The target is an ArsR family transcriptional regulator from Clostridia.

Target sequence: MITMNHIETIKALGDNTRFKIIELLISHDYCVGALANNLGLTKAAVSQHLKVLRQAGIVWGEKRGYFTHYTVNKEVLKELSELFFELHKQSRVENTTCNKGCHNK

Starting nanobody, numbered sequentially along the chain: QVQLQESGGGLVQAGGSLRLSCAASGRLSGFFYVGWFRQAPGKEREFVTAISHNGDTINYADSVKGRFTISRDNAKNTAYLQMNSLKPEDTAVYYCAGSNEKDSELEEAYEYWGQGTQVTVSS

Structure prediction before any mutation:
């Protein structure tokens, strides 16, 4: 069952650029500048995408001196995989009342 | 957007106990730290305690060590503060806060705040 919290996370990930940012941050210790170069974007644009991801709890910020580094919150990814797996497993509920509604003529 | 709501505050006699709850409307697991801050009348808000996302790091202010215990239950989207051996000096508004930053004691690292719950410890 999907909660409102999962929907916000799915919305944040449902962007081509933000998903690429996640893939890069899982594989590399990139700063904002390196992300911008890799994606062909400005630092400002990448920073806005990172803000969306951070506010959704998908990445965490860490100050390393005067730079901020970002790490992916793998617990959120695990929770989403479990959610999708549970949806995959669910069987239909017996539902003769709803079938009557669907067959109105 | 995650919203935080504290509950469990009230009036208690010195030496007593109270358990505060912090309910998140969204995913508590999204926060690296969940923490508690408090503000006594006429004083600045101060750090009380924080717990990391997996519970491996827990920090307590010296004034509460051994008396207070923080916990979080990400599955229930709730964090708790168990306060034992309460003193009149613990009287304050207690705030639950969440941070997507790995800095646990800096108030500035916490972007998400509850409205606070009053704890009053009578002598």

All structures and outcomes here come from computation, and none has been measured.

## Variant 1: positions 32 and 100

Mutating Phe32 to Leu and Asn100 to Phe in the binder is expected to lower affinity for the target. In the parent sequence, Phe32 in CDR1 rests against target Trp60, while Asn100 in CDR3 lies against target Arg54 and hydrogen-bonds to its backbone. The variant has no reliable modelled pose, so we cannot tell which mutation matters.

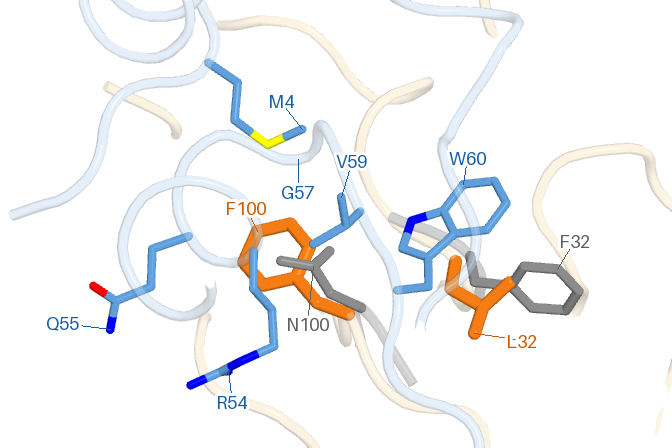
Asn100 to Phe and Phe32 to Leu near target Arg54, Gln55 and Trp60, with old side chains gray, new ones orange and target residues blue. Each close-up shows one of several predicted models, with close polar atoms joined by dashes; the text counts only contacts that most of the models share.

## Variant 2: positions 26 and 27

With Gly26 to Glu and Arg27 to Lys, both in CDR1, the nanobody is predicted to be a weaker binder. Gly26 only grazes target Asn5, but Arg27 hydrogen-bonds to target His6 and Thr9 and forms a salt bridge with Glu79. Lysine keeps the charge with fewer hydrogen-bonding options, though the variant's placement is too uncertain to show what is lost.

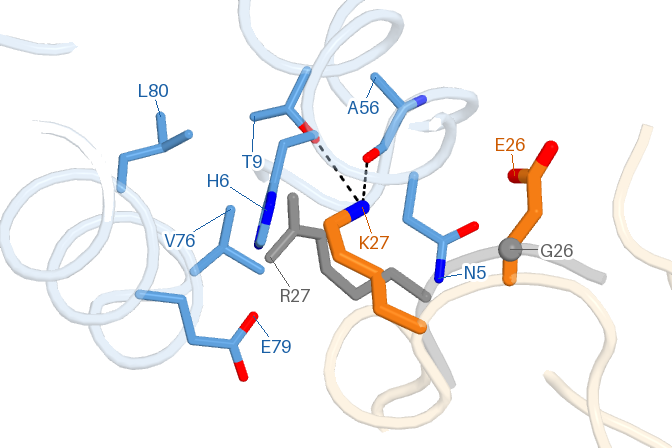
Arg27 to Lys and Gly26 to Glu near target Asn5, His6, Thr9 and Glu79.

## Variant 3: positions 30 and 100

The Gly30 to Tyr, Asn100 to Ala variant, set against the parent sequence, is modelled as a weaker binder. Gly30 in CDR1 makes a backbone hydrogen bond to target Trp60. Tyrosine adds bulk there, and alanine removes the amide that reaches the backbone of target Arg54. No dependable pose emerges to separate these effects.

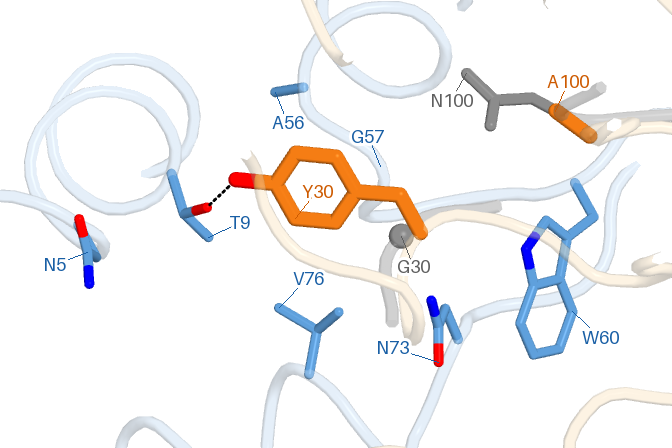
Gly30 to Tyr and Asn100 to Ala near target Ala56, Gly57 and Trp60.

## Variant 4: positions 100 and 112

With Asn100 to Asp and Tyr112 to Pro, predicted binding comes out weaker than for the parent sequence. These CDR3 side chains hydrogen-bond to the target backbone at Arg54 and Gln55, respectively. Neither replacement can ordinarily donate a hydrogen bond, and proline constrains the loop, but the new contacts are unresolved.

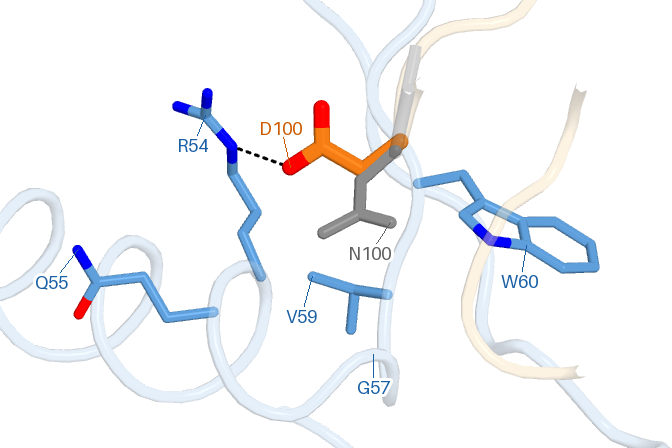
Asn100 to Asp near target Arg54, Gln55 and Trp60.

## Variant 5: positions 30 and 32

With Gly30 to Thr and Phe32 to Arg installed, the nanobody is expected to be an inferior binder. Both parent residues contact target Trp60, one through its backbone and the other by packing. Losing the Phe32 ring may contribute, although the model settles on no clear arrangement.

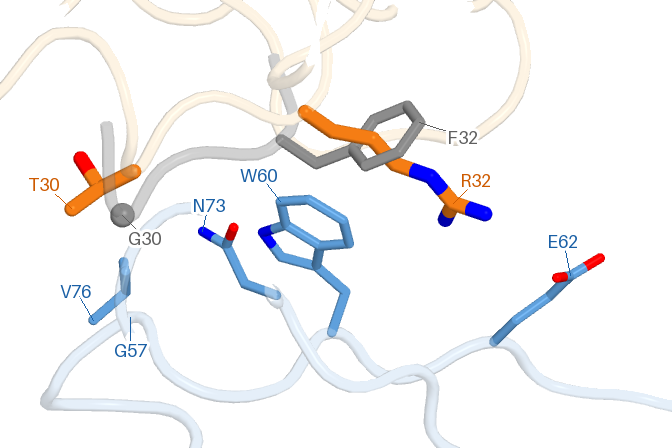
Gly30 to Thr and Phe32 to Arg near target Gly57, Trp60 and Asn73.

## Variant 6: positions 26 and 27

Mutating Gly26 to Pro and Arg27 to Asn is expected to lower affinity. Proline stiffens CDR1, and the short, neutral asparagine cannot reproduce the salt bridge to target Glu79. Without a trustworthy pose, the cause stays open.

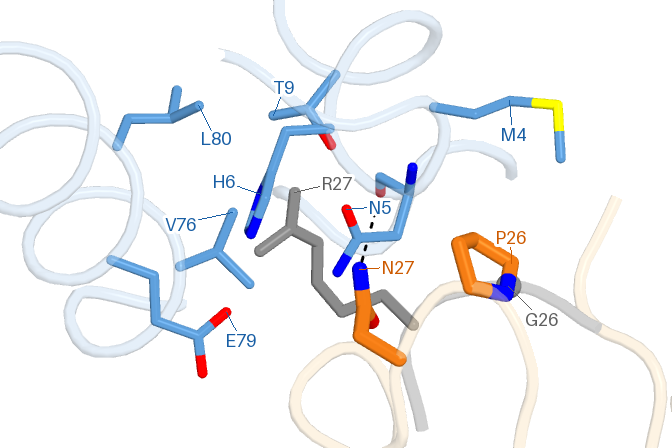
Arg27 to Asn and Gly26 to Pro near target His6, Thr9 and Glu79.

## Variant 7: positions 100 and 112

Carrying Asn100 to Tyr and Tyr112 to Phe, the nanobody is predicted to be about as effective a binder as the parent sequence. Tyr100 lies against target Arg54, Gln55, Gly57 and Trp60 and retains the backbone pairing with Gly61. It also hydrogen-bonds to the backbone of target Gln55, a bond that Phe112 gives up, so gain and loss may cancel. Neither mutation is carried forward.

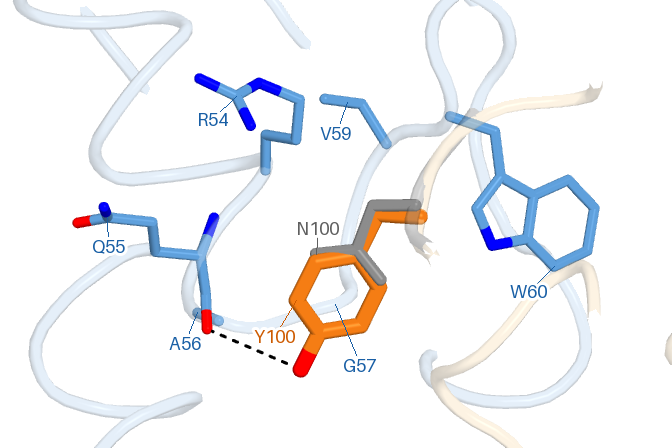
Asn100 to Tyr near target Arg54, Gln55, Gly57 and Trp60.

## Variant 8: positions 27 and 30

The Arg27 to Tyr, Gly30 to Asn variant is computed to be a weaker binder than the parent sequence. Tyrosine removes the charge that pairs with target Glu79, while asparagine adds a side chain where the binder's backbone meets target Trp60. The predicted complex is too doubtful to implicate either.

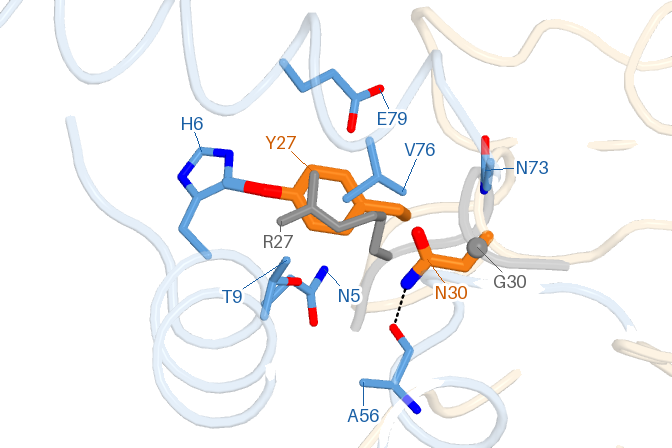
Arg27 to Tyr and Gly30 to Asn near target His6, Thr9, Val76 and Glu79.

## Variant 9: positions 27 and 29

With Arg27 to Asp and Ser29 to Asp, modelled binding comes out weaker. In the parent sequence, both CDR1 side chains make polar contacts with target Glu79. Placing carboxylates beside that acid plausibly causes repulsion, though no firm pose confirms it.

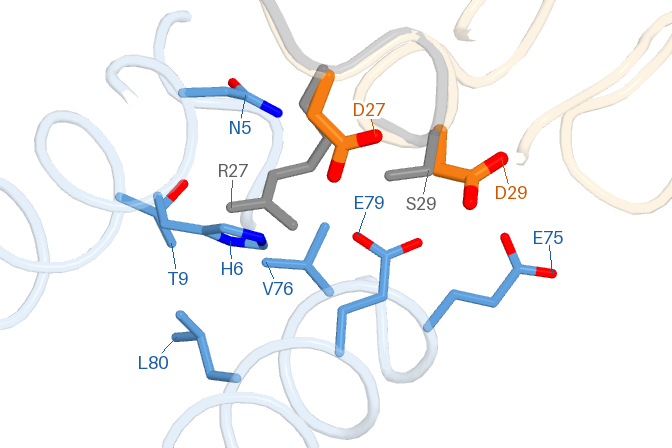
Arg27 to Asp and Ser29 to Asp, laid onto the earlier design's pose, near target Glu75, Val76 and Glu79.

## Variant 10: positions 30 and 54

With Gly30 to Phe and Asn54 to Ser installed, the nanobody is predicted to be an inferior binder. Binder Asn54, in CDR2, has no persistent target contact, so suspicion falls on the rigid ring added beside the backbone bond to target Trp60. The variant cannot be placed reliably enough to check.

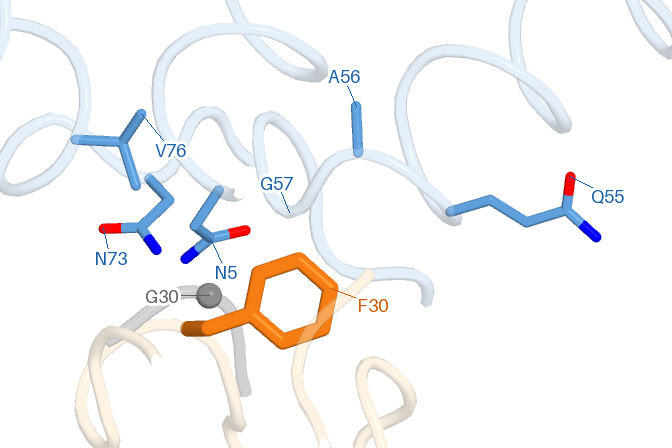
Gly30 to Phe near target Ala56, Gly57, Asn73 and Val76.

## Variant 11: positions 26 and 31

Mutating Gly26 to Leu and Phe31 to Met is expected to lower affinity. These CDR1 residues only brush target Asn5 and Trp60, respectively, and the variant yields no convincing complex. The contacts do not explain this result.

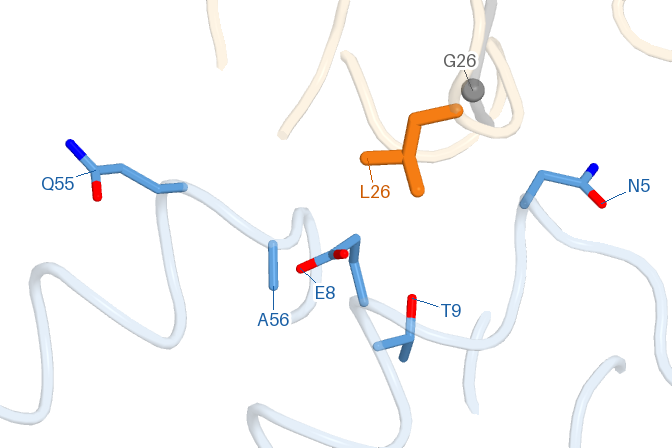
Gly26 to Leu near target Asn5, Glu8 and Thr9.

## Variant 12: positions 30 and 112

With Gly30 to Arg and Tyr112 to Phe, the nanobody is predicted to be a stronger binder. Arg30 preserves the backbone bond to target Trp60 and adds a salt bridge with Glu8, a hydrogen bond to the Gln55 backbone and packing against Ala56. Phe112 loses its hydrogen bond and just skims target Gln55. Elsewhere, binder Arg27 loses its bond to target His6, and Asn100 stops packing against target Arg54.

Arginine's long, flexible, charged side chain may reach partners that the earlier replacements at position 30 could not, although it is not tested alone. Both mutations enter the parent sequence.

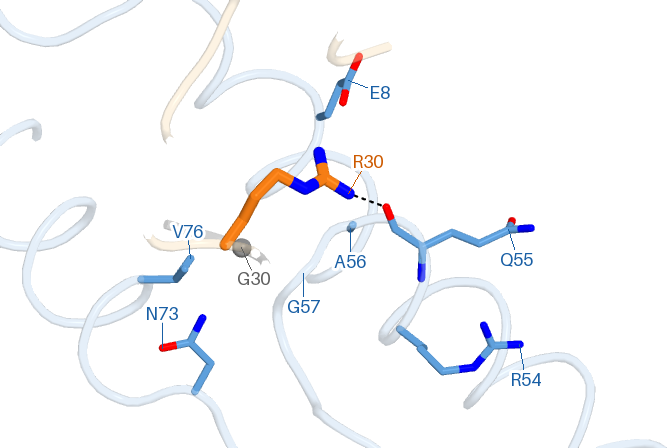
Gly30 to Arg near target Glu8, Gln55 and Ala56.

## Variant 13: positions 101 and 109

The Glu101 to Trp, Ala109 to Leu variant, set against the updated parent sequence, is modelled as a much stronger binder. Glu101 in CDR3 touches target Gly61 and forms a salt bridge with Arg54. Trp101 gives up that bridge but spreads across target Arg54, Gly61, Glu62, Lys63 and Thr68. A broad ring suits such a surface because even charged side chains have hydrocarbon stems to pack against.

Leu109, also in CDR3, makes only glancing contact with target Lys63, so tryptophan is the likelier contributor. Binder Asn100 regains its packing against target Arg54, while Ser29 loses its bond to target Glu79. Both mutations are carried forward.

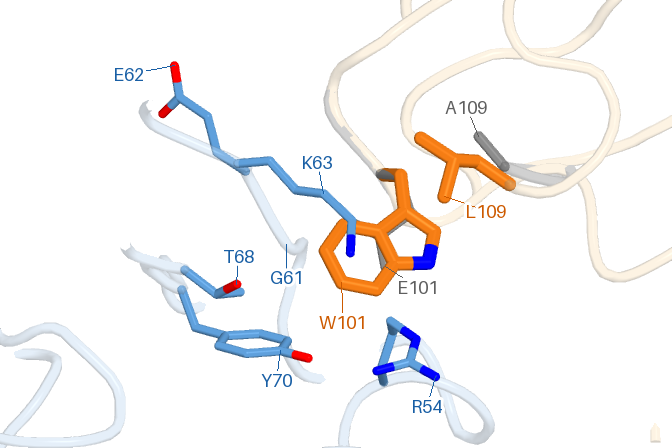
Glu101 to Trp and Ala109 to Leu near target Arg54, Gly61, Glu62, Lys63 and Thr68.

## Variant 14: positions 30 and 32

With Arg30 to Asn and Phe32 to Ile, predicted binding comes out weaker. In the current parent sequence, Arg30 forms a salt bridge with target Glu79, hydrogen-bonds to Thr9 and the Ala56 backbone, and lies against Gly57 and Val76. Asn30 retains only the backbone bond to target Trp60, and binder Lys102 loses a bond to target Thr71. Ile32 still meets Trp60, which suggests that shortening residue 30 is the larger cost.

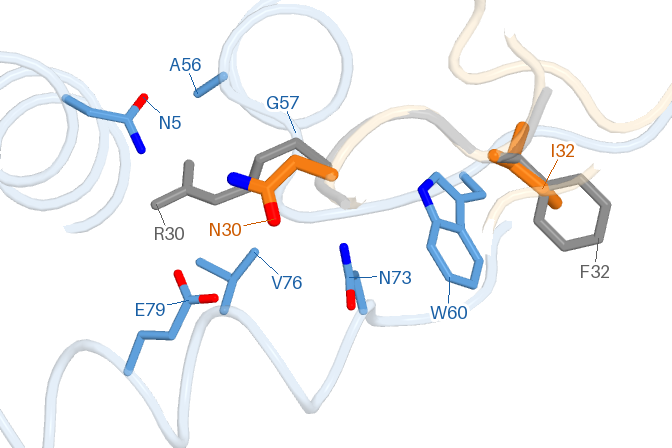
Arg30 to Asn and Phe32 to Ile near target Gly57, Trp60, Val76 and Glu79.

## Variant 15: positions 30 and 101

With Arg30 to Leu and Trp101 to Met installed, the nanobody is expected to be a far inferior binder. Leu30 loses arginine's side-chain contacts, and the narrower Met101 keeps target Arg54, Gly61 and Lys63 but misses Glu62 and Thr68. Binder Asn100 gains a bond to target Trp60 and Leu109 settles against target Lys63, evidently too little to offset losses in both loops.

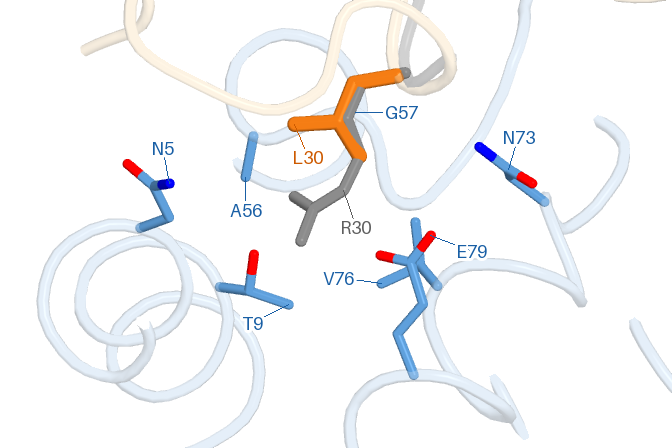
Arg30 to Leu near target Thr9, Ala56, Val76 and Glu79.

## Variant 16: positions 32 and 101

Mutating Phe32 to Tyr and Trp101 to Met is expected to lower affinity. Tyr32 still rests on target Trp60, but Met101 covers only Gly61 and Lys63, again pointing to the value of tryptophan's breadth. The drop is smaller than in variant 15, consistent with Arg30 being retained.

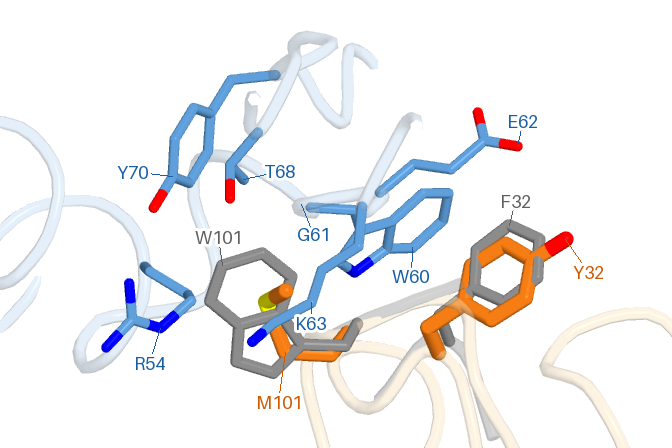
Trp101 to Met and Phe32 to Tyr near target Arg54, Trp60, Gly61 and Lys63.

## Variant 17: positions 32 and 102

Carrying Phe32 to Arg and Lys102 to Arg, the nanobody is predicted to be a weaker binder. Arg32 still lies against target Trp60. Arg102 in CDR3 keeps the backbone pairing with target Gly61 and trades a hydrogen bond to Thr71 for a salt bridge with Glu62. Meanwhile, binder Arg30 shifts toward target Gln55 and Ala56 and loses Thr9, Trp60 and Val76. That disturbance may outweigh the new salt bridge.

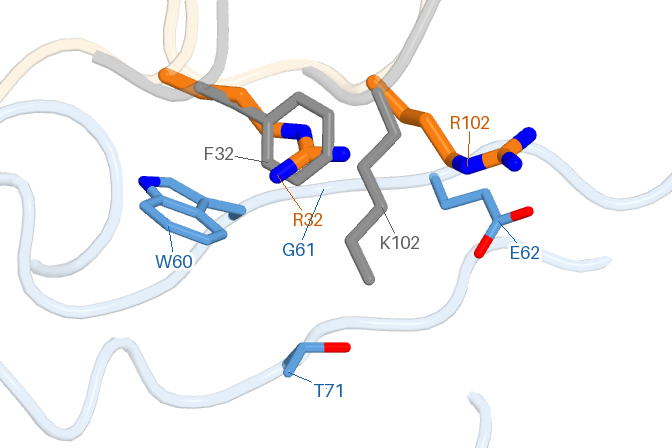
Lys102 to Arg and Phe32 to Arg near target Trp60, Glu62 and Thr71.

## Variant 18: positions 26 and 27

The Gly26 to Asp, Arg27 to Phe variant is computed to be a stronger binder than the parent sequence. By now, Arg27 engages only target Glu79. Phe27 surrenders that salt bridge and packs against target His6, Glu79 and Leu80, while Asp26 hydrogen-bonds to His6 and Thr9.

Binder Ser25 gains packing against target Ile2 and backbone pairing with Asn5, and Ser29 recovers its bond to target Glu79, although Arg30 lets go of target Thr9 and Val76. Earlier mutations at 26 and 27 fared poorly, so the gain may depend on this pairing or on the changed parent sequence. Both mutations are kept.

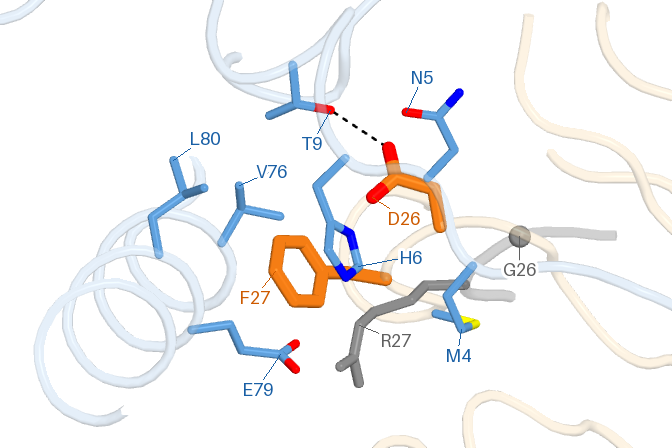
Arg27 to Phe and Gly26 to Asp near target His6, Thr9, Glu79 and Leu80.

## What the predictions favor

The best design combines Gly26 to Asp, Arg27 to Phe, Gly30 to Arg, Glu101 to Trp, Ala109 to Leu and Tyr112 to Phe. Its interface is confidently modelled, and it is predicted to bind far more strongly than the starting nanobody.

Final sequence: QVQLQESGGGLVQAGGSLRLSCAASDFLSRFFYVGWFRQAPGKEREFVTAISHNGDTINYADSVKGRFTISRDNAKNTAYLQMNSLKPEDTAVYYCAGSNWKDSELEELYEFWGQGTQVTVSS

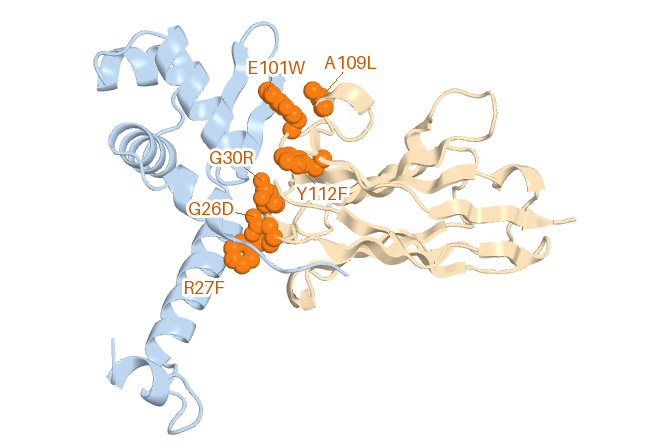
The whole final complex, with the target pale blue, the binder pale orange and side chains that differ from the start as orange spheres.

In CDR3, the predictions favor a broad aromatic at 101, covering target Arg54 and the strand from Gly61 to Lys63. Binder Asn100 and Lys102 flank it, pairing their backbones with target Gly61, and Glu111 supplies a salt bridge to target Arg54. At 100, only asparagine and tyrosine hold up, both able to donate a hydrogen bond. Leu109 and Phe112 have no demonstrated benefit of their own.

In CDR1, the predictions favor a short hydrogen-bond acceptor at 26 for target His6 and Thr9, together with phenylalanine at 27 against Leu80. They also favor a small hydroxyl at 29 for target Glu79 and a long, positive side chain at 30. Binder Phe32, along with His53 in CDR2, packs against target Trp60, and every variant replacing Phe32 is predicted to bind more weakly.

The changes to avoid are acids at 27 and 29 together, uncharged replacements for Arg30, and a narrower side chain at 101. Because every mutation is tested with a partner, these preferences are inferences about each position.